# Designing an antibody Fv against a DUF2325 domain-containing protein

The target was a DUF2325 domain-containing protein from Bacillota.

Target sequence: MKQAIIYARGRKRGRLQEQIAICKLFAKCNGYRAVRVVCQTGSFPAIRKLACHSAENIIVASPSVLGSPAHFLARRTKFNLMGKRVLIATKEEVR

Starting heavy (VH) and light (VL) chains, each numbered sequentially: VH: QVQLKQSGAELMKPGASVKISCKATGYTFTKYWMEWVKQRPGHGLEWIGEIYPKNGSTNYNEKFKGKATLTADTSSNTAYMQLSSLTSEDSAVYYCARENYIYKRGRYHFLMDFWGQGTSVTVSS VL: DIQLTQSPASLSASVGETVTITCRASGNIEGHLAWYQQKQGKSPQLLVYNANFLADGVPSRFSGSGSGTQYSLKINSLQPEDFGNYYCQHDLESPYTFGGGTKLELK

Computed backbone of the complex, before any changes:
Amino acid sequence: MKQAIIYARGRKRGRLQEQIAICKLFAKCNGYRAVRVVCQTGSFPAIRKLACHSAENIIVASPSVLGSPAHFLARRTKFNLMGKRVLIATKEEVR
Amino acid sequence: QVQLKQSGAELMKPGASVKISCKATGYTFTKYWMEWVKQRPGHGLEWIGEIYPKNGSTNYNEKFKGKATLTADTSSNTAYMQLSSLTSEDSAVYYCARENYIYKRGRYHFLMDFWGQGTSVTVSS
Amino acid sequence: DIQLTQSPASLSASVGETVTITCRASGNIEGHLAWYQQKQGKSPQLLVYNANFLADGVPSRFSGSGSGTQYSLKINSLQPEDFGNYYCQHDLESPYTFGGGTKLELK
Repeated sequence: MKQAIIYARGRKRGRLQEQIAICKLFAKCNGYRAVRVVCQTGSFPAIRKLACHSAENIIVASPSVLGSPAHFLARRTKFNLMGKRVLIATKEEVR
Repeated sequence: QVQLKQSGAELMKPGASVKISCKATGYTFTKYWMEWVKQRPGHGLEWIGEIYPKNGSTNYNEKFKGKATLTADTSSNTAYMQLSSLTSEDSAVYYCARENYIYKRGRYHFLMDFWGQGTSVTVSS
Repeated sequence: DIQLTQSPASLSASVGETVTITCRASGNIEGHLAWYQQKQGKSPQLLVYNANFLADGVPSRFSGSGSGTQYSLKINSLQPEDFGNYYCQHDLESPYTFGGGTKLELK
């Protein structure tokens, strides 16, 4: 069973709920078990919390959840070095 | 119309195993997770786990790992739950339920919208 | 694991009264809460999903509310068919635990 953390970040709670919902849909359609949901309001991503969890997969609604394009690439690379994949939730058609 | 029909009541001896079925009609079986729930008198409802029939992915409540095994047969549109090493603690009514998802008011919603009629398991002695 | 605590465990009320049942989560569940009604000898039936959305066919005298860790089910103008057991459940993250239940009885 593939384990995943869902990570949502934004300034407003409504936007967190939307992110959680699409990440959950992505996880369910692709066979991931969402074992933790981490939500953050504020400017700095909770990178340490994500890195320390045992789950191998991190699901975000968009790259911008992990910052600017440059920050996203750097953070994805750092997670990859730790054996973790960053997955961008997309609307998946059920087969 | 969506329907989940469960197998009939079971009277079992301690130490045995039992397999409960849940046959789905009225929707595309492979597109939705199937949930399993236990109800003992005085203990309310307990979530056991879920299965995604398309690929057999499972997600268990840790309390039920080793006790319950979920499977699905897509050729018969039937989900199964096997309970092993039965004890009196396993005497309960067991439900299957479909988890649906819908898009409404700008977001996705997940809901257990249709439930089977329940299967009573009684473990004697 | 996120635990849900329902209160009260039981409640007596008369037809026509308004009652409120509460569900408290041990962690923020971001509105991912459902309410079920179960009459004796029957399967649970969905009343509310995602905290405040009414399931199809549920009378408008039922309403859900709450956010964060605190959630409520309100039943206005109780009818005879509303007596039975009520359960909350969260589906934020696995495992999807239920509350302990509330028995609503005719006074």

Every structure and outcome described here came from computation, and none from measurement.

## Step 1: heavy Y108N

The prediction was that heavy Y108N greatly weakened binding relative to the starting design, which served as the first template. In CDR-H3, the tyrosine had rested against L25, a helical residue of the target. With asparagine, no reliable docking arrangement emerged. A small neutral amide may have offered too little to replace the ring's nonpolar contact, and the mutation was dropped.

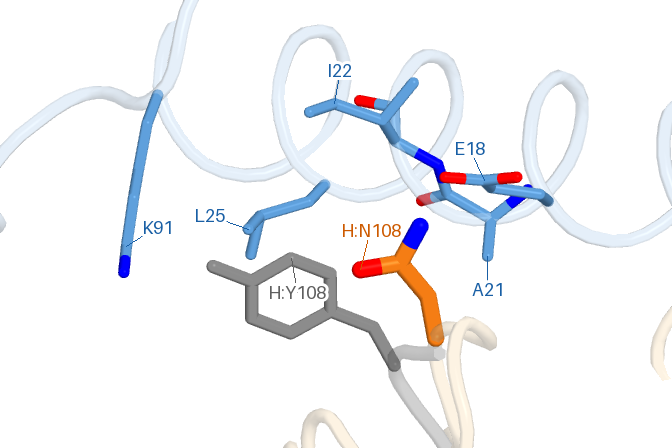
Heavy Y108N laid onto the template's pose near target E18, A21, I22, L25 and K91, with the old side chain in gray, the new one in orange and target residues in blue. Dashes in these pictures mark polar contacts in a single prediction; the text counts only contacts that most of the models share.

## Step 2: heavy G106D

As far as predicted binding went, heavy G106D was highly detrimental. This CDR-H3 glycine had only grazed target E18, and the variant could not be placed with confidence. Aspartate might have been repelled by the glutamate, or the loop might have needed a backbone shape that glycine adopts easily. The template kept its glycine.

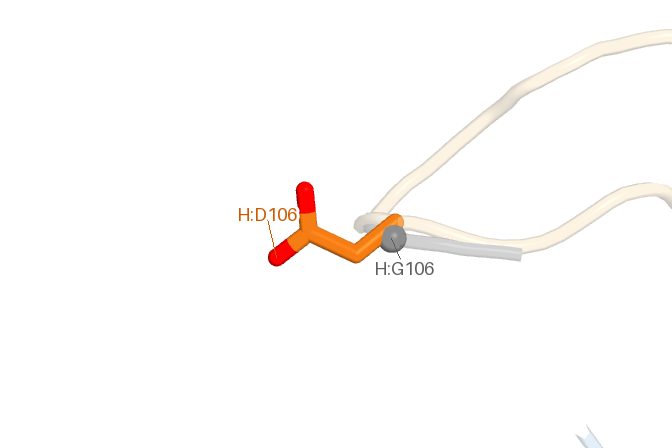
Heavy G106D, with no target residue close enough to be drawn.

## Step 3: heavy Y101R + light Y96D

As a variant of the template, heavy Y101R + light Y96D was predicted to be a far weaker binder. Heavy Y101 in CDR-H3 had lain against target L25, while light Y96 in CDR-L3 had just reached target K28. The variant had no dependable pose. A charge beside leucine could have been costly, but the two mutations could not be judged separately, and both were discarded.

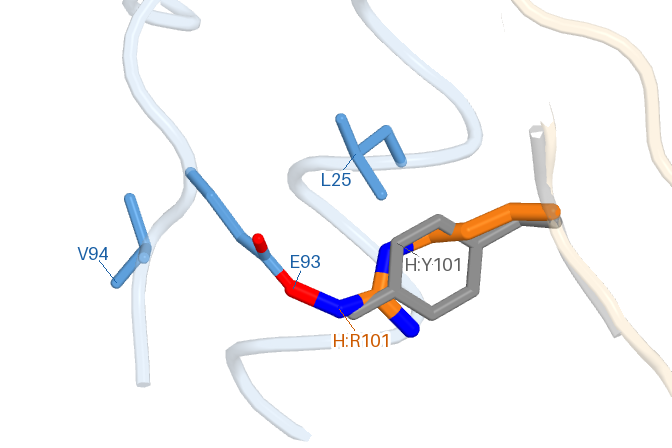
Heavy Y101R with target L25, E93 and V94.

## Step 4: light G31D

Light G31D left the modelled hold on the target about as it was. The CDR-L1 glycine had brushed target Q17, whereas aspartate hydrogen-bonded to it and formed a salt bridge with target R13. However, neighboring light E30 lost its own salt bridge to R13 and its backbone hydrogen bond to Q17. The same partners had simply changed hands, which probably explained the lack of gain. The template stood.

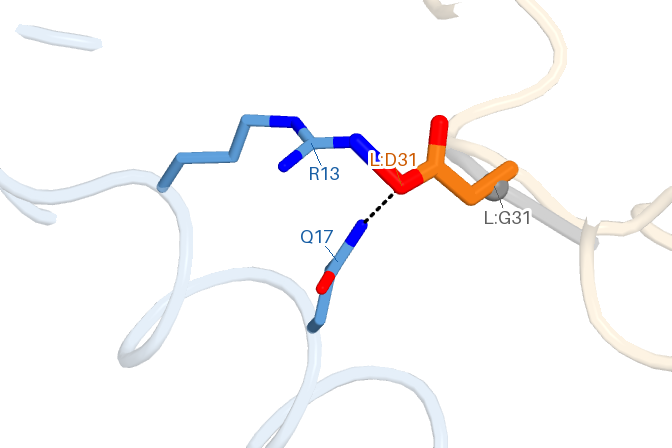
Light G31D with target R13 and Q17.

## Step 5: heavy W33E + heavy R107H

Bearing heavy W33E + heavy R107H, the binder was predicted to bind less strongly. W33 in CDR-H1 had lain against target K28 and hydrogen-bonded to its backbone, and R107 in CDR-H3 had touched and hydrogen-bonded to target Q17. The variant docked differently, with heavy E33 forming a salt bridge to target R15 and heavy H107 finding no lasting partner. The new ion pair apparently did not repay the loss of the original arrangement, and neither mutation was kept.

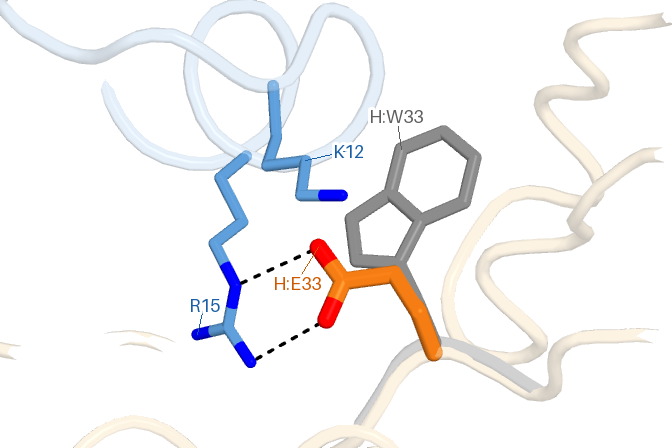
Heavy W33E with target K12 and R15, the old binder laid onto the new pose.

## Step 6: heavy K54F

Heavy K54F was expected to weaken binding severely. The CDR-H2 lysine had made no consistent contact with the target, yet the phenylalanine variant yielded no trustworthy pose. The contacts did not explain this result. Lysine stayed in the template.

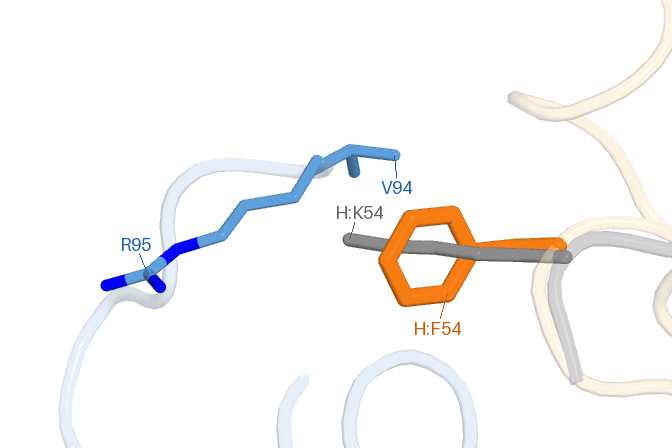
Heavy K54F laid onto the template's pose, with target V94 and R95.

## Step 7: light L92I

The models suggested that light L92I sharply weakened binding. In CDR-L3, leucine had fitted against target I20 and V37, spanning a helix and a strand. The isoleucine variant could not be docked convincingly. The two side chains have the same composition, but isoleucine branches closer to the backbone, so shape probably mattered here as well as hydrophobicity. Leucine was retained.

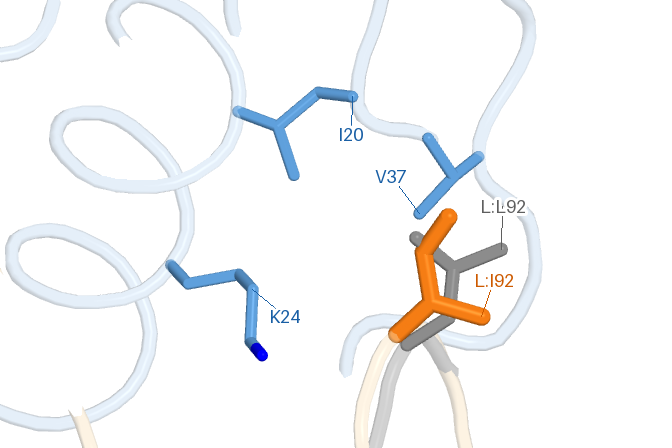
Light L92I with target I20, K24 and V37.

## Step 8: heavy S57H + heavy N59H

For computed binding, heavy S57H + heavy N59H was strongly detrimental. Both positions lay in CDR-H2, where S57 had skimmed target M1 and G31, and N59 had leaned on target R33. The variant's placement was uncertain. The larger imidazole rings may have crowded this edge of the interface, although neither could be blamed individually. Both were rejected.

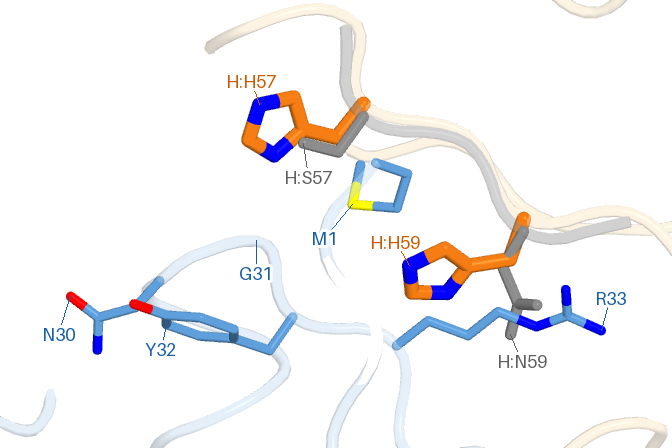
Heavy S57H + heavy N59H with target M1, N30, G31, Y32 and R33.

## Step 9: light H32F

Compared with the template, light H32F was a stronger predicted binder. The CDR-L1 histidine had contacted target I20, and phenylalanine extended that contact to A21 and K24 on the same helix. A nonpolar ring plausibly suited this surface, formed by isoleucine, alanine and the hydrocarbon stem of lysine. Elsewhere, heavy W33 gained contact with target M1, while light D91 lost its salt bridge to target K24. The variant became the template.

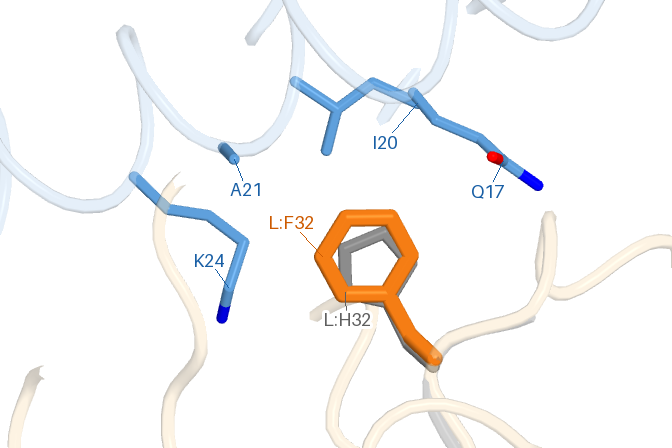
Light H32F with target Q17, I20, A21 and K24.

## Step 10: light N28I + light Y96V

Light N28I + light Y96V left the predicted grip essentially unchanged. N28 in CDR-L1 had been in marginal contact with target R13, as had Y96 in CDR-L3 with target K24 and K28. Neither replacement engaged the target steadily, and heavy W33 lost touch with target M1. These peripheral contacts seemed to contribute little. The template was not altered.

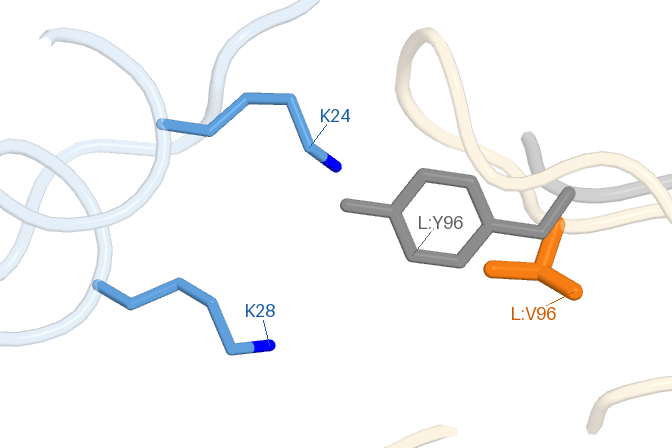
Light Y96V with target K24 and K28.

## Step 11: heavy Y101T + light E30W

With heavy Y101T + light E30W, the binder bound more strongly in the models. Threonine reduced the CDR-H3 contact with target L25 to a light touch and also grazed target V94. In CDR-L1, tryptophan gave up the glutamate's salt bridge but lay against target R13, L16, I20 and C39, adding L16 to the patch and preserving the backbone hydrogen bond to target Q17. Light E93 also gained contact with target V35.

Covering this largely nonpolar patch with an indole may have been worth more than an exposed ion pair, but neither mutation was tested alone. Both entered the template.

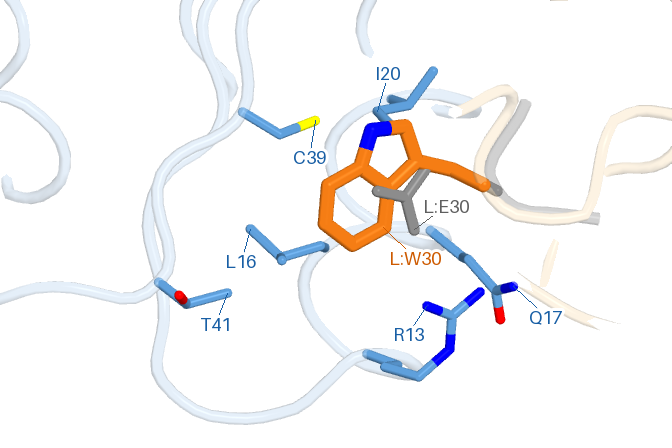
Light E30W with target R13, L16, Q17, I20, C39 and T41.

## Step 12: light F32I

Light F32I was expected to reduce binding greatly. Isoleucine kept the contact with target I20 but lost A21 and K24. Heavy Y60 also lost a backbone hydrogen bond to target R33, although heavy T101 settled against target V94. Like the earlier histidine, isoleucine covered less of the helix than phenylalanine did, suggesting that the site favored a side chain both broad and nonpolar. Phenylalanine remained.

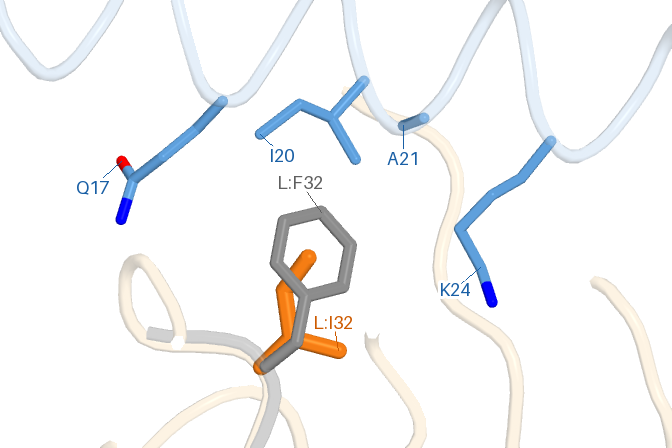
Light F32I with target Q17, I20, A21 and K24.

## Step 13: heavy F110Y + light E93M

The calculations indicated that heavy F110Y + light E93M weakened binding by a wide margin. Heavy F110 in CDR-H3 had nestled against target A21, K24, L25 and K28. Tyrosine added hydrogen bonds to the backbone of A21 and L25 but lost K28. In CDR-L3, methionine kept the glutamate's contacts with target V35 and R36, but replaced its hydrogen bond to the V37 backbone with simple packing. Light W30 gained packing against target Q17, and heavy K31 lost contact with target R95.

A hydroxyl in a snug nonpolar site, or the loss of a polar link to the strand, could have accounted for the decline. Neither mutation was carried forward.

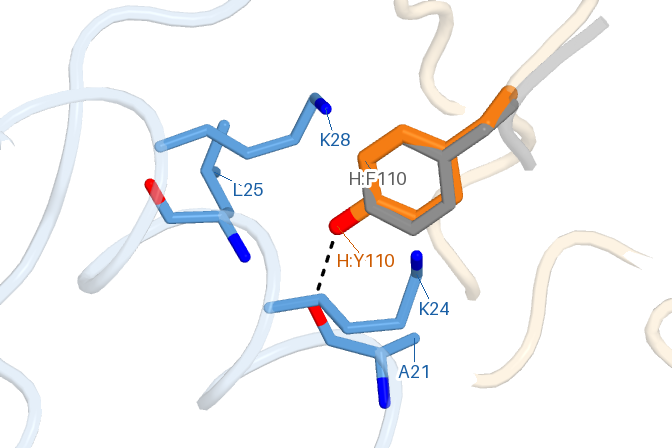
Heavy F110Y with target A21, K24, L25 and K28.

## Step 14: light Y96E

In terms of predicted binding, light Y96E was roughly neutral. The tyrosine had only skirted target K24 and K28, and glutamate made no persistent contact with either, despite their opposite charge. Heavy K31 lost its contact with target R95. Placing an acid near lysines was evidently not enough to form a salt bridge, and the template kept tyrosine.

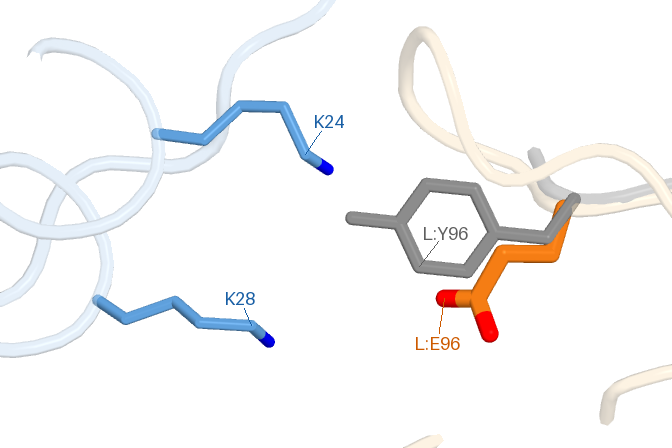
Light Y96E with target K24 and K28.

## Step 15: light Y96Q

As a variant of the template, light Y96Q was predicted to be about equally effective. Glutamine also lost the faint contacts with target K24 and K28, while heavy N59 picked up target M1. With valine, glutamate and glutamine all tolerated, this position appeared to bear little load. That hinted that heavy Y101R had been the greater liability in step 3, though aspartate was never tried alone. The mutation was not adopted.

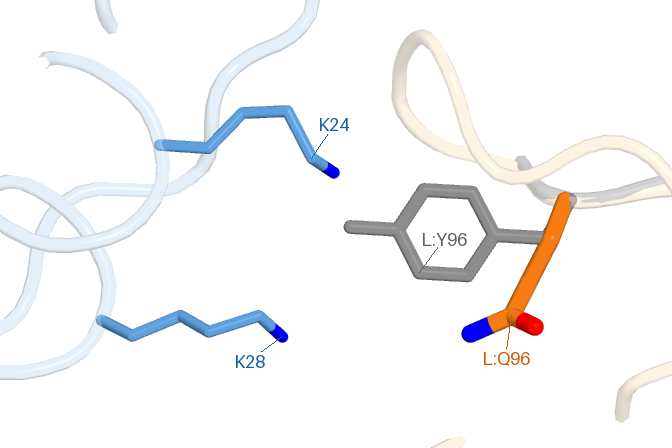
Light Y96Q with target K24 and K28.

## Step 16: heavy E50Y

Heavy E50Y tightened the computed hold on the target. The CDR-H2 glutamate had formed a salt bridge with target K28, whereas tyrosine only brushed K28 and target Y32. The gains appeared nearby: heavy W33 and Y52 came against target C29, and heavy N55 hydrogen-bonded to its backbone. Heavy K31 lost contact with target R95.

The ring may have helped seat its neighbors against the end of the target helix, while heavy E99 still supplied a countercharge for K28. This variant became the template.

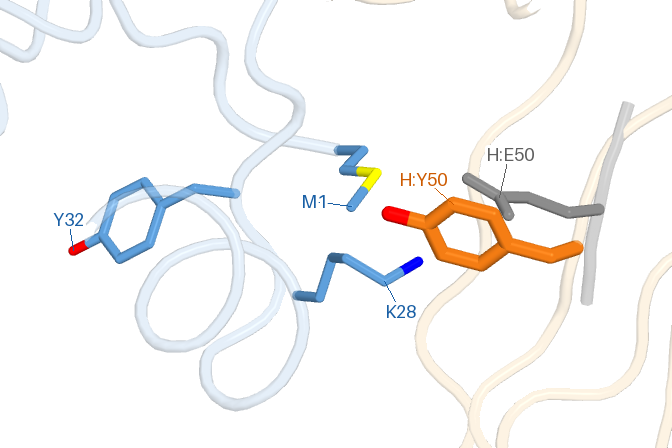
Heavy E50Y with target M1, K28 and Y32.

## Step 17: heavy Y50R

Carrying heavy Y50R, the binder was predicted to bind much less strongly. Arginine made no stable target contact. Heavy W33 and Y52 both lost target C29, and W33 lost its hydrogen bond to the target K28 backbone, gaining only target M1. A positive charge near K28 probably disturbed a region that had accepted glutamate and fared better with tyrosine. Tyrosine was kept.

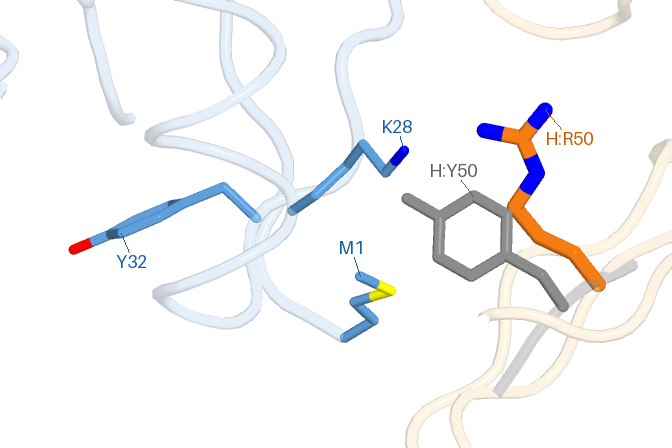
Heavy Y50R with target M1, K28 and Y32.

## Step 18: heavy Y32Q + heavy Y108D

Heavy Y32Q + heavy Y108D was expected to leave binding much as it was. Heavy position 32 in CDR-H1 had no steady target contact before or after. Heavy D108 exchanged the tyrosine's contact with target L25 for a salt bridge to target R95. Heavy W33 gained target V94, and light F32 lost target A21.

The ion pair may have provided compensation that asparagine could not in step 1, although the template had since changed and a second mutation was present. Neither mutation was taken up.

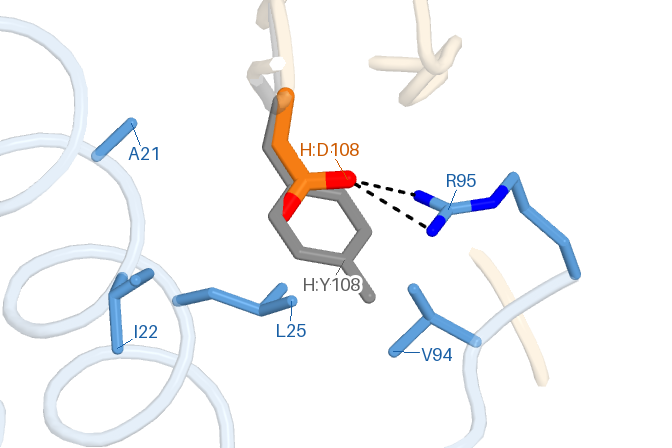
Heavy Y108D with target A21, I22, L25, V94 and R95.

## The final design

The best design was the template from step 16, combining heavy E50Y + heavy Y101T + light E30W + light H32F. It had a confidently modelled interface and was predicted to bind far better than the starting design.

Final sequences: VH: QVQLKQSGAELMKPGASVKISCKATGYTFTKYWMEWVKQRPGHGLEWIGYIYPKNGSTNYNEKFKGKATLTADTSSNTAYMQLSSLTSEDSAVYYCARENTIYKRGRYHFLMDFWGQGTSVTVSS VL: DIQLTQSPASLSASVGETVTITCRASGNIWGFLAWYQQKQGKSPQLLVYNANFLADGVPSRFSGSGSGTQYSLKINSLQPEDFGNYYCQHDLESPYTFGGGTKLELK

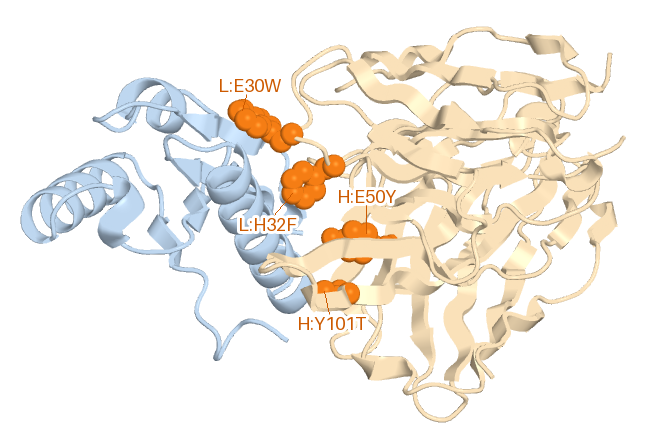
The whole final complex, with the target in pale blue, the binder in pale orange and the side chains that differ from the start as orange spheres.

## What the target wanted from a binder

The predictions favored broad aromatic coverage of the target helix containing I20, A21, K24 and L25. Light F32 and heavy F110 lay along it, and light W30, introduced together with heavy T101, covered the patch formed by target R13, L16, I20 and C39. Heavy Y108 rested on target L25, though an acid reaching target R95 appeared tolerable. At the end of the helix, heavy W33, Y52 and N55 engaged target C29 once heavy position 50 held tyrosine.

Polar anchors accompanied this packing. In the final model, light D91 again paired with target K24, heavy E99 paired with target K28, and heavy R107 hydrogen-bonded to target Q17. Along the target strand, light E93 and S94 hydrogen-bonded to the backbone at V37 and A34, while light L92 linked strand and helix.

The predictions disfavored isoleucine at light 32 or 92, arginine at heavy 50, aspartate at heavy 106, asparagine at heavy 108 and, for unclear reasons, phenylalanine at heavy 54. Light 96 offered little to gain. A new salt bridge or hydrogen bond was no assurance of better predicted binding when it came at the cost of existing contacts.